# Remodelling a Nanobody Interface on an Archaeal Winged Helix Domain

One tyrosine on a helix of the target gives this site its character: a broad aromatic ring with a polar hydroxyl, met by several binder side chains at once. The target is a winged helix DNA-binding domain-containing protein from Candidatus Marsarchaeota group 2, and the binder is a nanobody.

Target sequence: MSERVKIRLYILLTLYVYRELSFMGIYKILNGRFKLTKGRLDYHLKQLCQEGLLTYRKSFPFLDGSRVKYRITQKGIDEITEIRNMIEVHIGDFDNEH

Starting nanobody sequence: EVQLAESGGGLVEPGGSLRLSCAASGRISIPLLMGWGRQAPGKQRELVATIFIFGATYYVDSVKGRFTISRDNAKNTVYLQMNSLKPEDTAVYYCNAVALLEGGSLEESWGQGTQVTVSS

The two are predicted to dock like this:
């Protein structure tokens, strides 16, 4: 299971649980695991929006430091269920390392 | 439906420790994420610790270095080790899980909560 697929899955799960987050909210949650640059996270978010897996709305930037809030779409939720087999294989690899 | 059963809450002195447990049951295919939220009186519920399917963890700043989340994938069980407890940690603690069910759906569930009281 590629790093790209892991990063995408974590973004989708994060927004599924937290409902709506700014760029910096997502970055703060993911940075400790993946050591993502902000540019790499921005790339993934743009790709996921372009694919219809996320949507966004603008917010008032002077209050939260971010103009854009992201949400997962139903298509994004479906993507999690569609990669079930890849998730199951990777769980086996992870359990062996612990 | 996923069922969550919390345990380990109680009354403890400041500086003390507690270990919360939560077992998930039901027709779970893949437990993608587990965690703990807490709600103090008059406050909104906040997620304080989260562990993802591949081991990444997240903590809110107020508990970093004091709380440790861990997971037993074979038992679908999550634990929260709470050390150096403070009166401001007093809250109802709720187990949280996001899972793929055997029927293919993605479900988020919350437990009924366990009271943690930190008081001198």
């Amino acid at each position: 299971m590629s790093e790209r697929v892991k990063i995408r899955l974590y973004i989708l799960l994060t927004l599924y649980v937290y409902r709506e987050l700014s760029f910096m909210g997502i970055y703060k949650i993911l940075n400790g695991r993946f050591k993502l640059t902000k540019g790499r996270l921005d790339y993934h978010l743009k790709q996921l929006c372009q694919e219809g897996l996320l949507t966004y709305r603008k917010s008032f930037p002077f209050l939260d430091g971010s103009r854009v809030k992201y949400r997962i779409t139903q298509k994004g939720i479906d993507e999690i269920t569609e990669i079930r087999n890849m998730i199951e294989v990777h769980i086996g690899d992870f359990d062996n390392e612990h | 439906e996923v069922q969550l059963a919390e345990s380990g809450g109680g009354l403890v002195e400041p500086g003390g420790s507690l270990r919360l447990s939560c077992a998930a049951s039901g027709r779970i295919s893949i437990p993608l994420l587990m965690g703990w939220g807490r709600q103090a009186p008059g406050k909104q519920r906040e997620l304080v610790a989260t562990i993802f399917i591949f081991g990444a963890t997240y903590y809110v700043d107020s508990v970093k270095g004091r709380f440790t989340i861990s997971r037993d994938n074979a038992k679908n069980t999550v634990y929260l080790q709470m050390n150096s407890l403070k009166p401001e940690d007093t809250a109802v603690y709720y187990c949280n899980a996001v899972a793929l069910l055997e029927g293919g759906s993605l479900e988020e569930s919350w437990g009924q909560g366990t009271q943690v009281t930190v008081s001198s």

Numbering is sequential along each chain. The tyrosine is target Tyr10. In the starting model, Phe52, Phe54 and Ala56 of the binder's CDR2 pack against it. CDR1 lies along target Ile87 and Glu88, while CDR3 reaches target Tyr16, Ile77, Ile80 and Arg84. The surface is therefore largely greasy, with charges at its edges.

All structures and effects described here are computed by a structure prediction model, and none has been confirmed by experiment. Each mutant is compared with the template, the best design so far, and replaces it only if its predicted binding is better.

## 1. Ser29 to Arg

Ser29 in CDR1 hydrogen-bonds to target Arg84 and Glu88. The swap replaces a small polar side chain with a long, positively charged one.

Predicted binding is reduced, and the template stays. Arg29 forms a salt bridge with Glu88, but the bond to Arg84 disappears, as does one from the backbone of Leu101 to Arg84. The new salt bridge probably does not repay both losses.

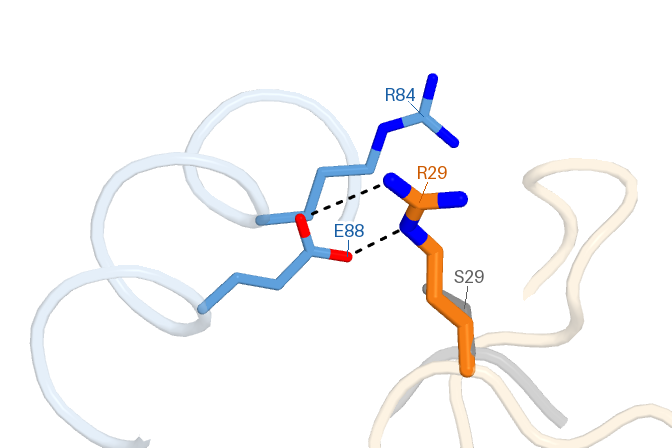
Close-up of Ser29 to Arg, with the old side chain in gray, the new one in orange, and target Arg84 and Glu88 in blue. In every panel, a dashed line is a polar contact in that particular model; some don't hold up in repeat predictions, and the text doesn't count them.

## 2. Asn96 to Glu

Asn96, in CDR3, only grazes target Val17. The swap adds a negative charge beside that aliphatic side chain.

The mutant scores below the template, which is kept. Glu96 does pack against Val17, yet Leu106 loses its contact with Ile77. A likely reason is that a charged group gains little from a greasy neighbor.

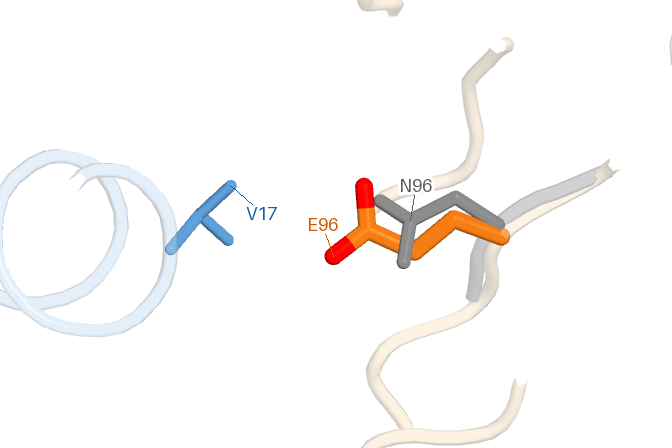
Close-up of Asn96 to Glu beside target Val17.

## 3. Ile30 to Val, Ile53 to Lys, Leu106 to Lys

Three hydrophobic residues change together. Ile30 packs on target Ile87 and Glu88, Ile53 on Ile91, and Leu106 on Tyr16, Ile77 and Ile80.

The calculation strongly disfavors this mutant, so the template is unchanged. The model settles on no reliable pose, which leaves no new contacts to read. Placing lysine charges against hydrophobic side chains is the probable problem, though the three swaps cannot be separated.

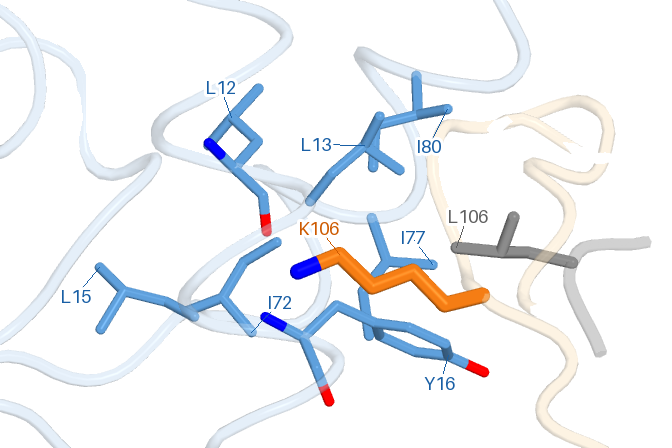
Close-up of Leu106 to Lys, laid onto the earlier design's pose, near target Tyr16, Ile77 and Ile80.

## 4. Phe54 to Leu, Tyr58 to Pro, Glu107 to Ala

Phe54 packs on target Met1, Tyr10, His90 and Ile91, and its backbone hydrogen-bonds to Tyr10. Tyr58 packs on Lys28 and Ile29, while Glu107 lies at the margin near Tyr16.

Predicted affinity is lower, and the template stands. Leu54 keeps the backbone bond and its contact with Tyr10 and gains Lys6, but loses Met1, His90 and Ile91. Pro58 retains only Ile29, and Ala107 is as marginal as Glu107 was. Ile30 also leaves Ile87 and Glu88. Losing two aromatic rings may explain much of this, but the swaps are not isolated.

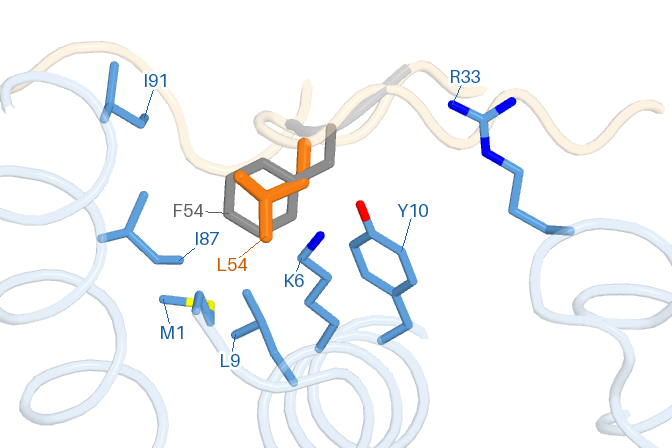
Close-up of Phe54 to Leu, with target Met1, Tyr10 and Ile91 among the residues drawn.

## 5. Leu33 to Asn, Gly55 to Ser, Glu107 to Ile

Leu33, in CDR1, packs on target Val17. Gly55 and Glu107 have only slight contact, with Tyr10 and Tyr16 respectively.

Predicted binding is much weaker, and the template remains. No dependable pose emerges. Polar Asn33 is a poor match for Val17, which may contribute, but the shares of the three swaps are unknown.

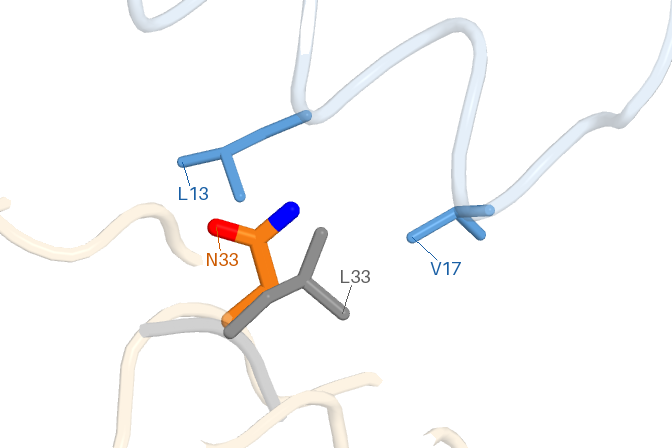
Close-up of Leu33 to Asn near target Leu13 and Val17.

## 6. Glu107 to Phe

This mutant tests position 107 alone, exchanging a charged side chain at the margin of target Tyr16 for a large aromatic one.

The swap is disfavored by the calculation and is not carried forward. Phe107 touches Tyr16 no more than Glu107 did, and the whole pose shifts: Ile30 loses Ile87 and Glu88, and Ile53 loses Ile91. The added bulk seems to disturb good contacts without making its own.

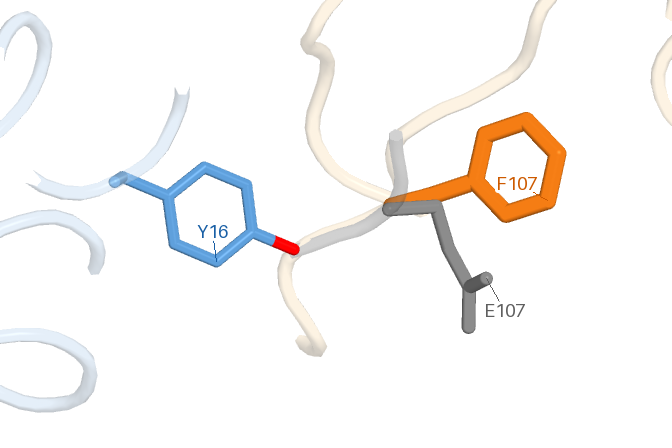
Close-up of Glu107 to Phe beside target Tyr16.

## 7. Leu33 to Asn, Phe52 to Tyr, Ala56 to Lys

Leu33 to Asn returns with two new partners. Phe52 packs on target Tyr10, Leu13 and Ile29; Ala56 packs on Tyr10 and Arg33.

The mutant scores far below the template, which is retained. Again the model offers no trustworthy pose. Lys56 would bring a positive charge toward Arg33, a plausible source of repulsion, but the joint result does not isolate it.

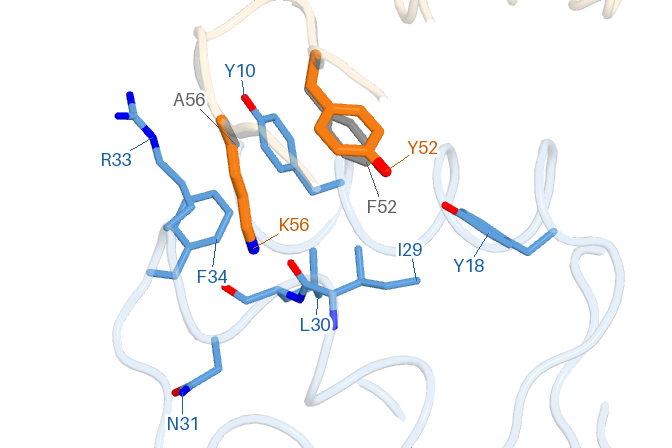
Close-up of Phe52 to Tyr and Ala56 to Lys, laid onto the earlier design's pose, near target Tyr10, Ile29 and Arg33.

## 8. Ala56 to Asp

Position 56 now changes alone. Ala56 packs on target Tyr10 and Arg33, and the swap supplies a negative charge.

Predicted binding is improved, and Asp56 enters the template. It forms a salt bridge with Lys6 and a hydrogen bond to Tyr10 while still packing on Tyr10 and Arg33. Phe52 loses Ile29, Ile53 loses Ile91, and the Leu101 backbone bond to Arg84 goes. Opposite charge near Lys6 and Arg33 probably outweighs these losses.

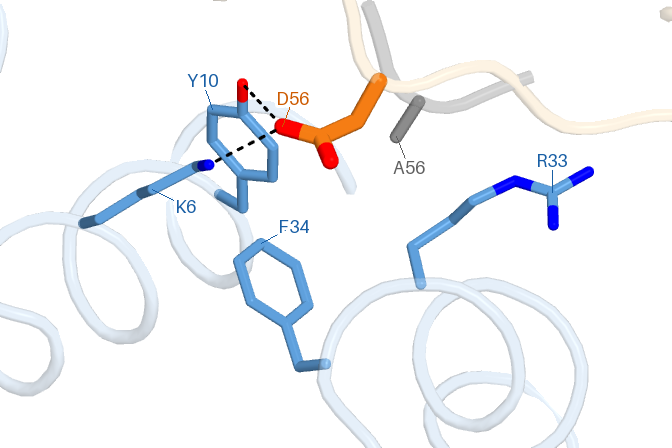
Close-up of Ala56 to Asp, with target Lys6, Tyr10 and Arg33 among the residues drawn.

## 9. Ser29 to Arg, Ile53 to Val, Gly104 to Asn

In the new template, Ser29 has no steady contact with the target. Ile53 only brushes Leu9, Tyr10 and Ile87, and Gly104 lies loosely near Thr81 and Arg84.

The calculation favors the trio, and all three swaps are carried forward. Arg29 forms a salt bridge with Glu88 and a hydrogen bond to Asn85, despite lying near the like-charged Arg84. Val53 packs on Ile91, and Asn104 hydrogen-bonds to Arg84. Unlike in the first mutant, Arg29 has no existing Ser29 bond to displace, which may help; the credit remains shared.

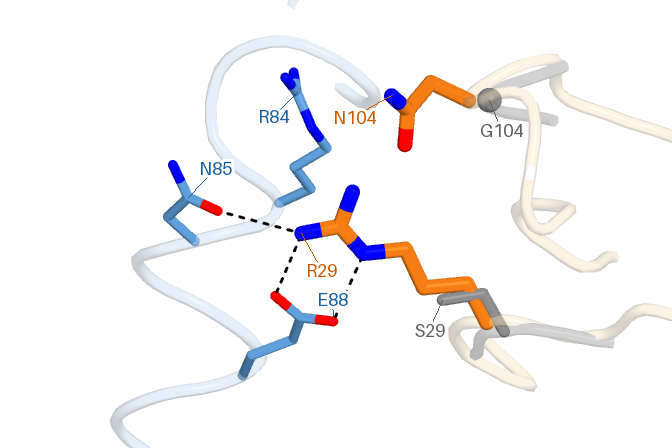
Close-up of Ser29 to Arg and Gly104 to Asn near target Arg84, Asn85 and Glu88.

## 10. Ile30 to Leu, Phe54 to Leu, Tyr58 to Arg

Ile30 now packs on target Arg84, Ile87 and Glu88. Phe54 spans Met1, Lys6, Tyr10, Ile87, His90 and Ile91, and Tyr58 packs on Ile29.

Predicted affinity is far lower, so the template holds. The pose is unresolved. Removing two aromatic rings at once is a likely cause, with the effect of Leu30 unknown.

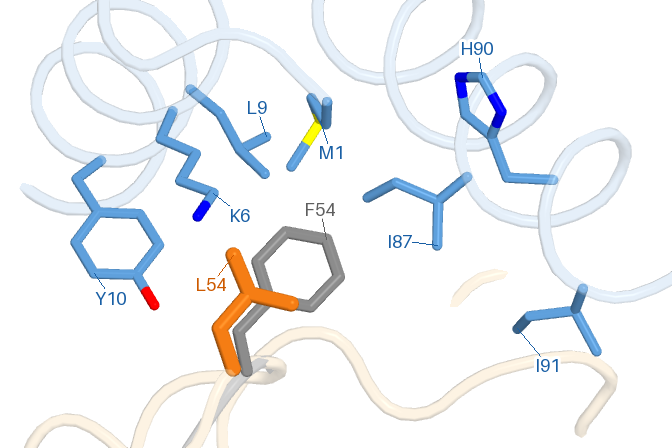
Close-up of Phe54 to Leu, with target Met1, Tyr10, His90 and Ile91 among the residues drawn.

## 11. Ile30 to Trp, Phe54 to Thr, Tyr58 to Val

The same three positions change again, from the same contacts. Trp30 is much larger than Ile30, whereas Thr54 and Val58 are smaller than the rings they replace.

Predicted binding is again greatly reduced, and nothing is carried forward. With no clear pose, only the side chains offer a clue: small Thr54 probably cannot cover the surface that Phe54 does.

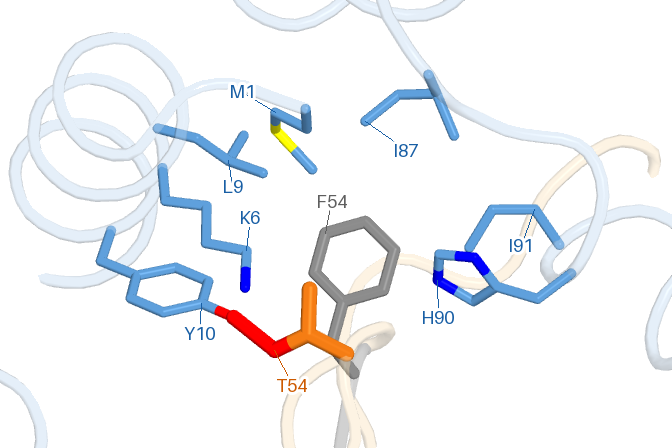
Close-up of Phe54 to Thr, with target Met1, Tyr10, His90 and Ile91 among the residues drawn.

## 12. Leu32 to Ile, Tyr58 to Gln, Leu106 to Asp

Leu32 packs on target Leu13 and Ile87, Tyr58 on Ile29, and Leu106 on Tyr16, Ile77 and Ile80.

This mutant falls far below the template in the calculation, and the template stays. The model gives no firm pose. Asp106 would put a negative charge in hydrophobic surroundings, the most evident mismatch, although all three swaps may matter.

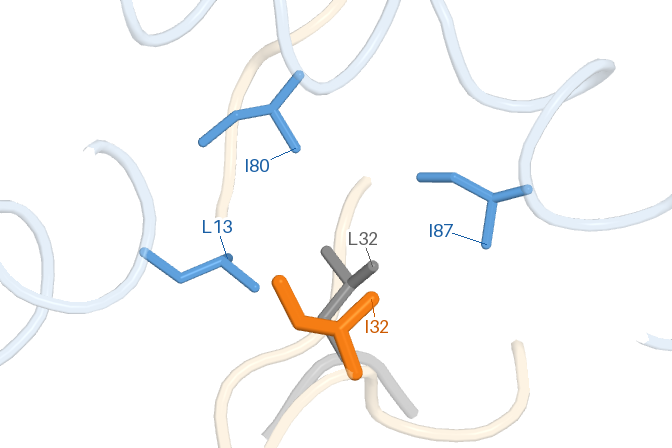
Close-up of Leu32 to Ile, laid onto the earlier design's pose, near target Leu13, Ile80 and Ile87.

## 13. Gly55 to Glu, Asp56 to His, Asn104 to Arg

Gly55 barely meets target Tyr10. Asp56 holds Lys6, Tyr10 and Arg33, and Asn104 bonds to Arg84.

Predicted binding is weaker, and the template is kept. His56 packs on Tyr10 and Leu30 and hydrogen-bonds to the backbone of Ile29, but the salt bridge to Lys6 is gone. Glu55 adds nothing firm. Arg104 loses Arg84, perhaps through like charge, and Ile30 loses all its packing.

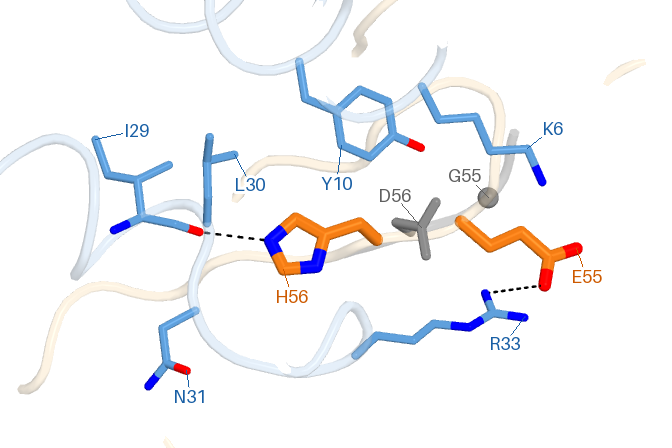
Close-up of Asp56 to His and Gly55 to Glu, with target Lys6, Tyr10, Ile29 and Leu30 among the residues drawn.

## 14. Leu33 to Phe, Asp56 to Thr, Leu106 to Ile

Leu33 packs on target Val17 and Leu106 on Tyr16, Ile77 and Ile80, while Asp56 keeps its polar contacts with Lys6 and Tyr10.

The calculation strongly disfavors the combination, leaving the template as it was. No reliable pose is found, and the contacts do not show which swap is responsible.

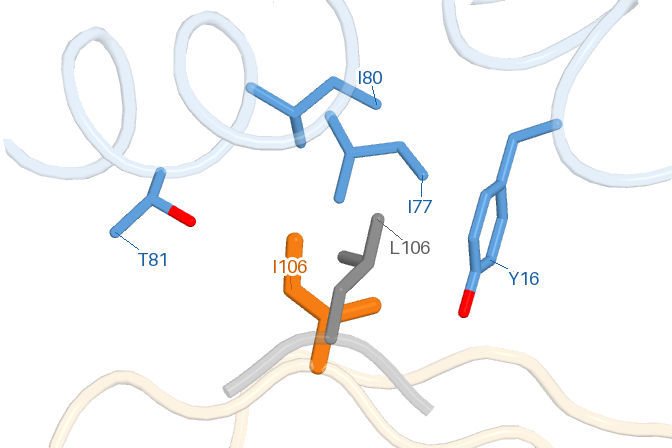
Close-up of Leu106 to Ile near target Tyr16, Ile77, Ile80 and Thr81.

## 15. Asp56 to Tyr, Glu102 to Arg, Glu108 to Phe

Asp56 again gives up its salt bridge with target Lys6. Glu102 has no steady contact, and Glu108 forms a salt bridge with Arg19.

The mutant scores above the template, and all three swaps are carried forward. Tyr56 packs on Tyr10, Gly32 and Arg33, and its side chain hydrogen-bonds to the backbone of Ile29. Phe108 packs on Tyr16 and Val17; Arg102 still touches nothing steadily. Two aromatic side chains on a largely hydrophobic surface plausibly repay the lost salt bridges, but their shares are not separated.

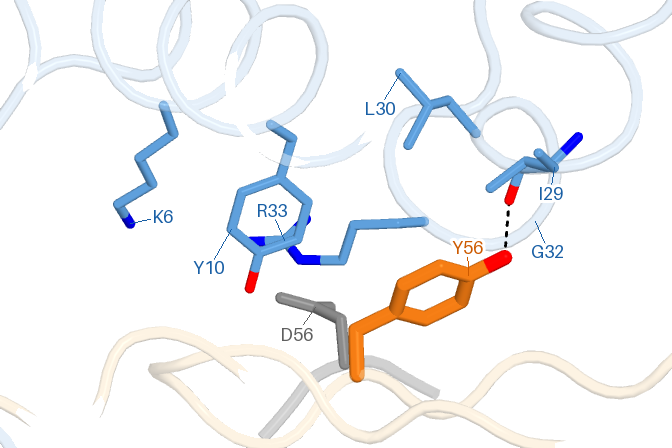
Close-up of Asp56 to Tyr, with target Lys6, Tyr10, Ile29 and Arg33 among the residues drawn.

## 16. Phe52 to Met, Gly55 to Asp, Tyr58 to Phe

Phe52 packs on target Tyr10 and Leu13, Gly55 grazes Tyr10, and Tyr58 packs on Ile29.

Predicted binding is reduced, and the template stays. Met52 keeps Tyr10 but loses Leu13, Asp55 finds no steady partner, and Phe58 retains Ile29. Arg29 also loses Arg84 and its bond to Asn85. Losing the ring at position 52 may weaken the packing, though the swaps came together.

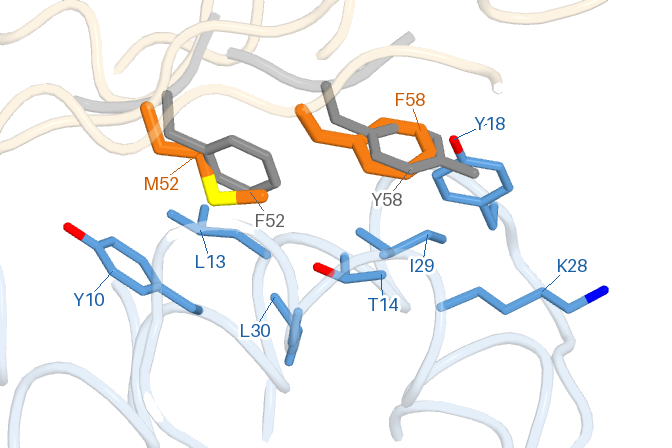
Close-up of Phe52 to Met and Tyr58 to Phe, with target Tyr10, Leu13 and Ile29 among the residues drawn.

## The final design

The best design is the mutant with Tyr56, Arg102 and Phe108, which also carries Arg29, Val53 and Asn104. Its predicted binding is far stronger than that of the starting nanobody.

Final nanobody sequence: EVQLAESGGGLVEPGGSLRLSCAASGRIRIPLLMGWGRQAPGKQRELVATIFVFGYTYYVDSVKGRFTISRDNAKNTVYLQMNSLKPEDTAVYYCNAVALLRGNSLEFSWGQGTQVTVSS

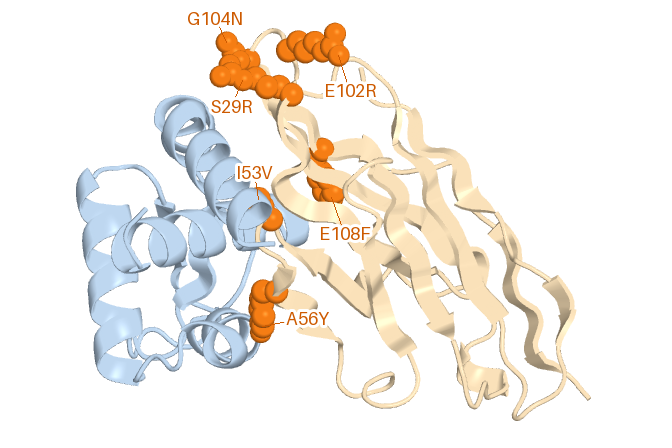
The whole final complex, with the target in pale blue, the binder in pale orange, and the side chains that differ from the start shown as orange spheres.

## What this target wants from a binder

The predictions favor a hydrophobic core with selected polar contacts at its edge. Around target Tyr10, they favor aromatic side chains at positions 52 and 54. Position 56 gains from Asp alone and later from Tyr in company, so either charge pairing with Lys6 or aromatic packing can serve; Lys, His and Thr appear only in losing combinations. Tyr58 is best left alone, since every mutant that changes it is disfavored.

Leu106 should stay hydrophobic against Tyr16, Ile77 and Ile80, and even Ile appears only in a losing group. Leu33 suits Val17, while Ile30 and Leu32 are safest unchanged. Val53 and Phe108 belong to favored combinations, without individual proof.

At the polar edge, Arg29 can pair with Glu88, but its value depends on context: alone in the starting design it is unfavorable. Asn104 suits Arg84 better than Arg does, as far as grouped swaps can show. The clearest things to avoid are charge in the greasy core and bulk at position 107, where Phe alone lowers predicted binding.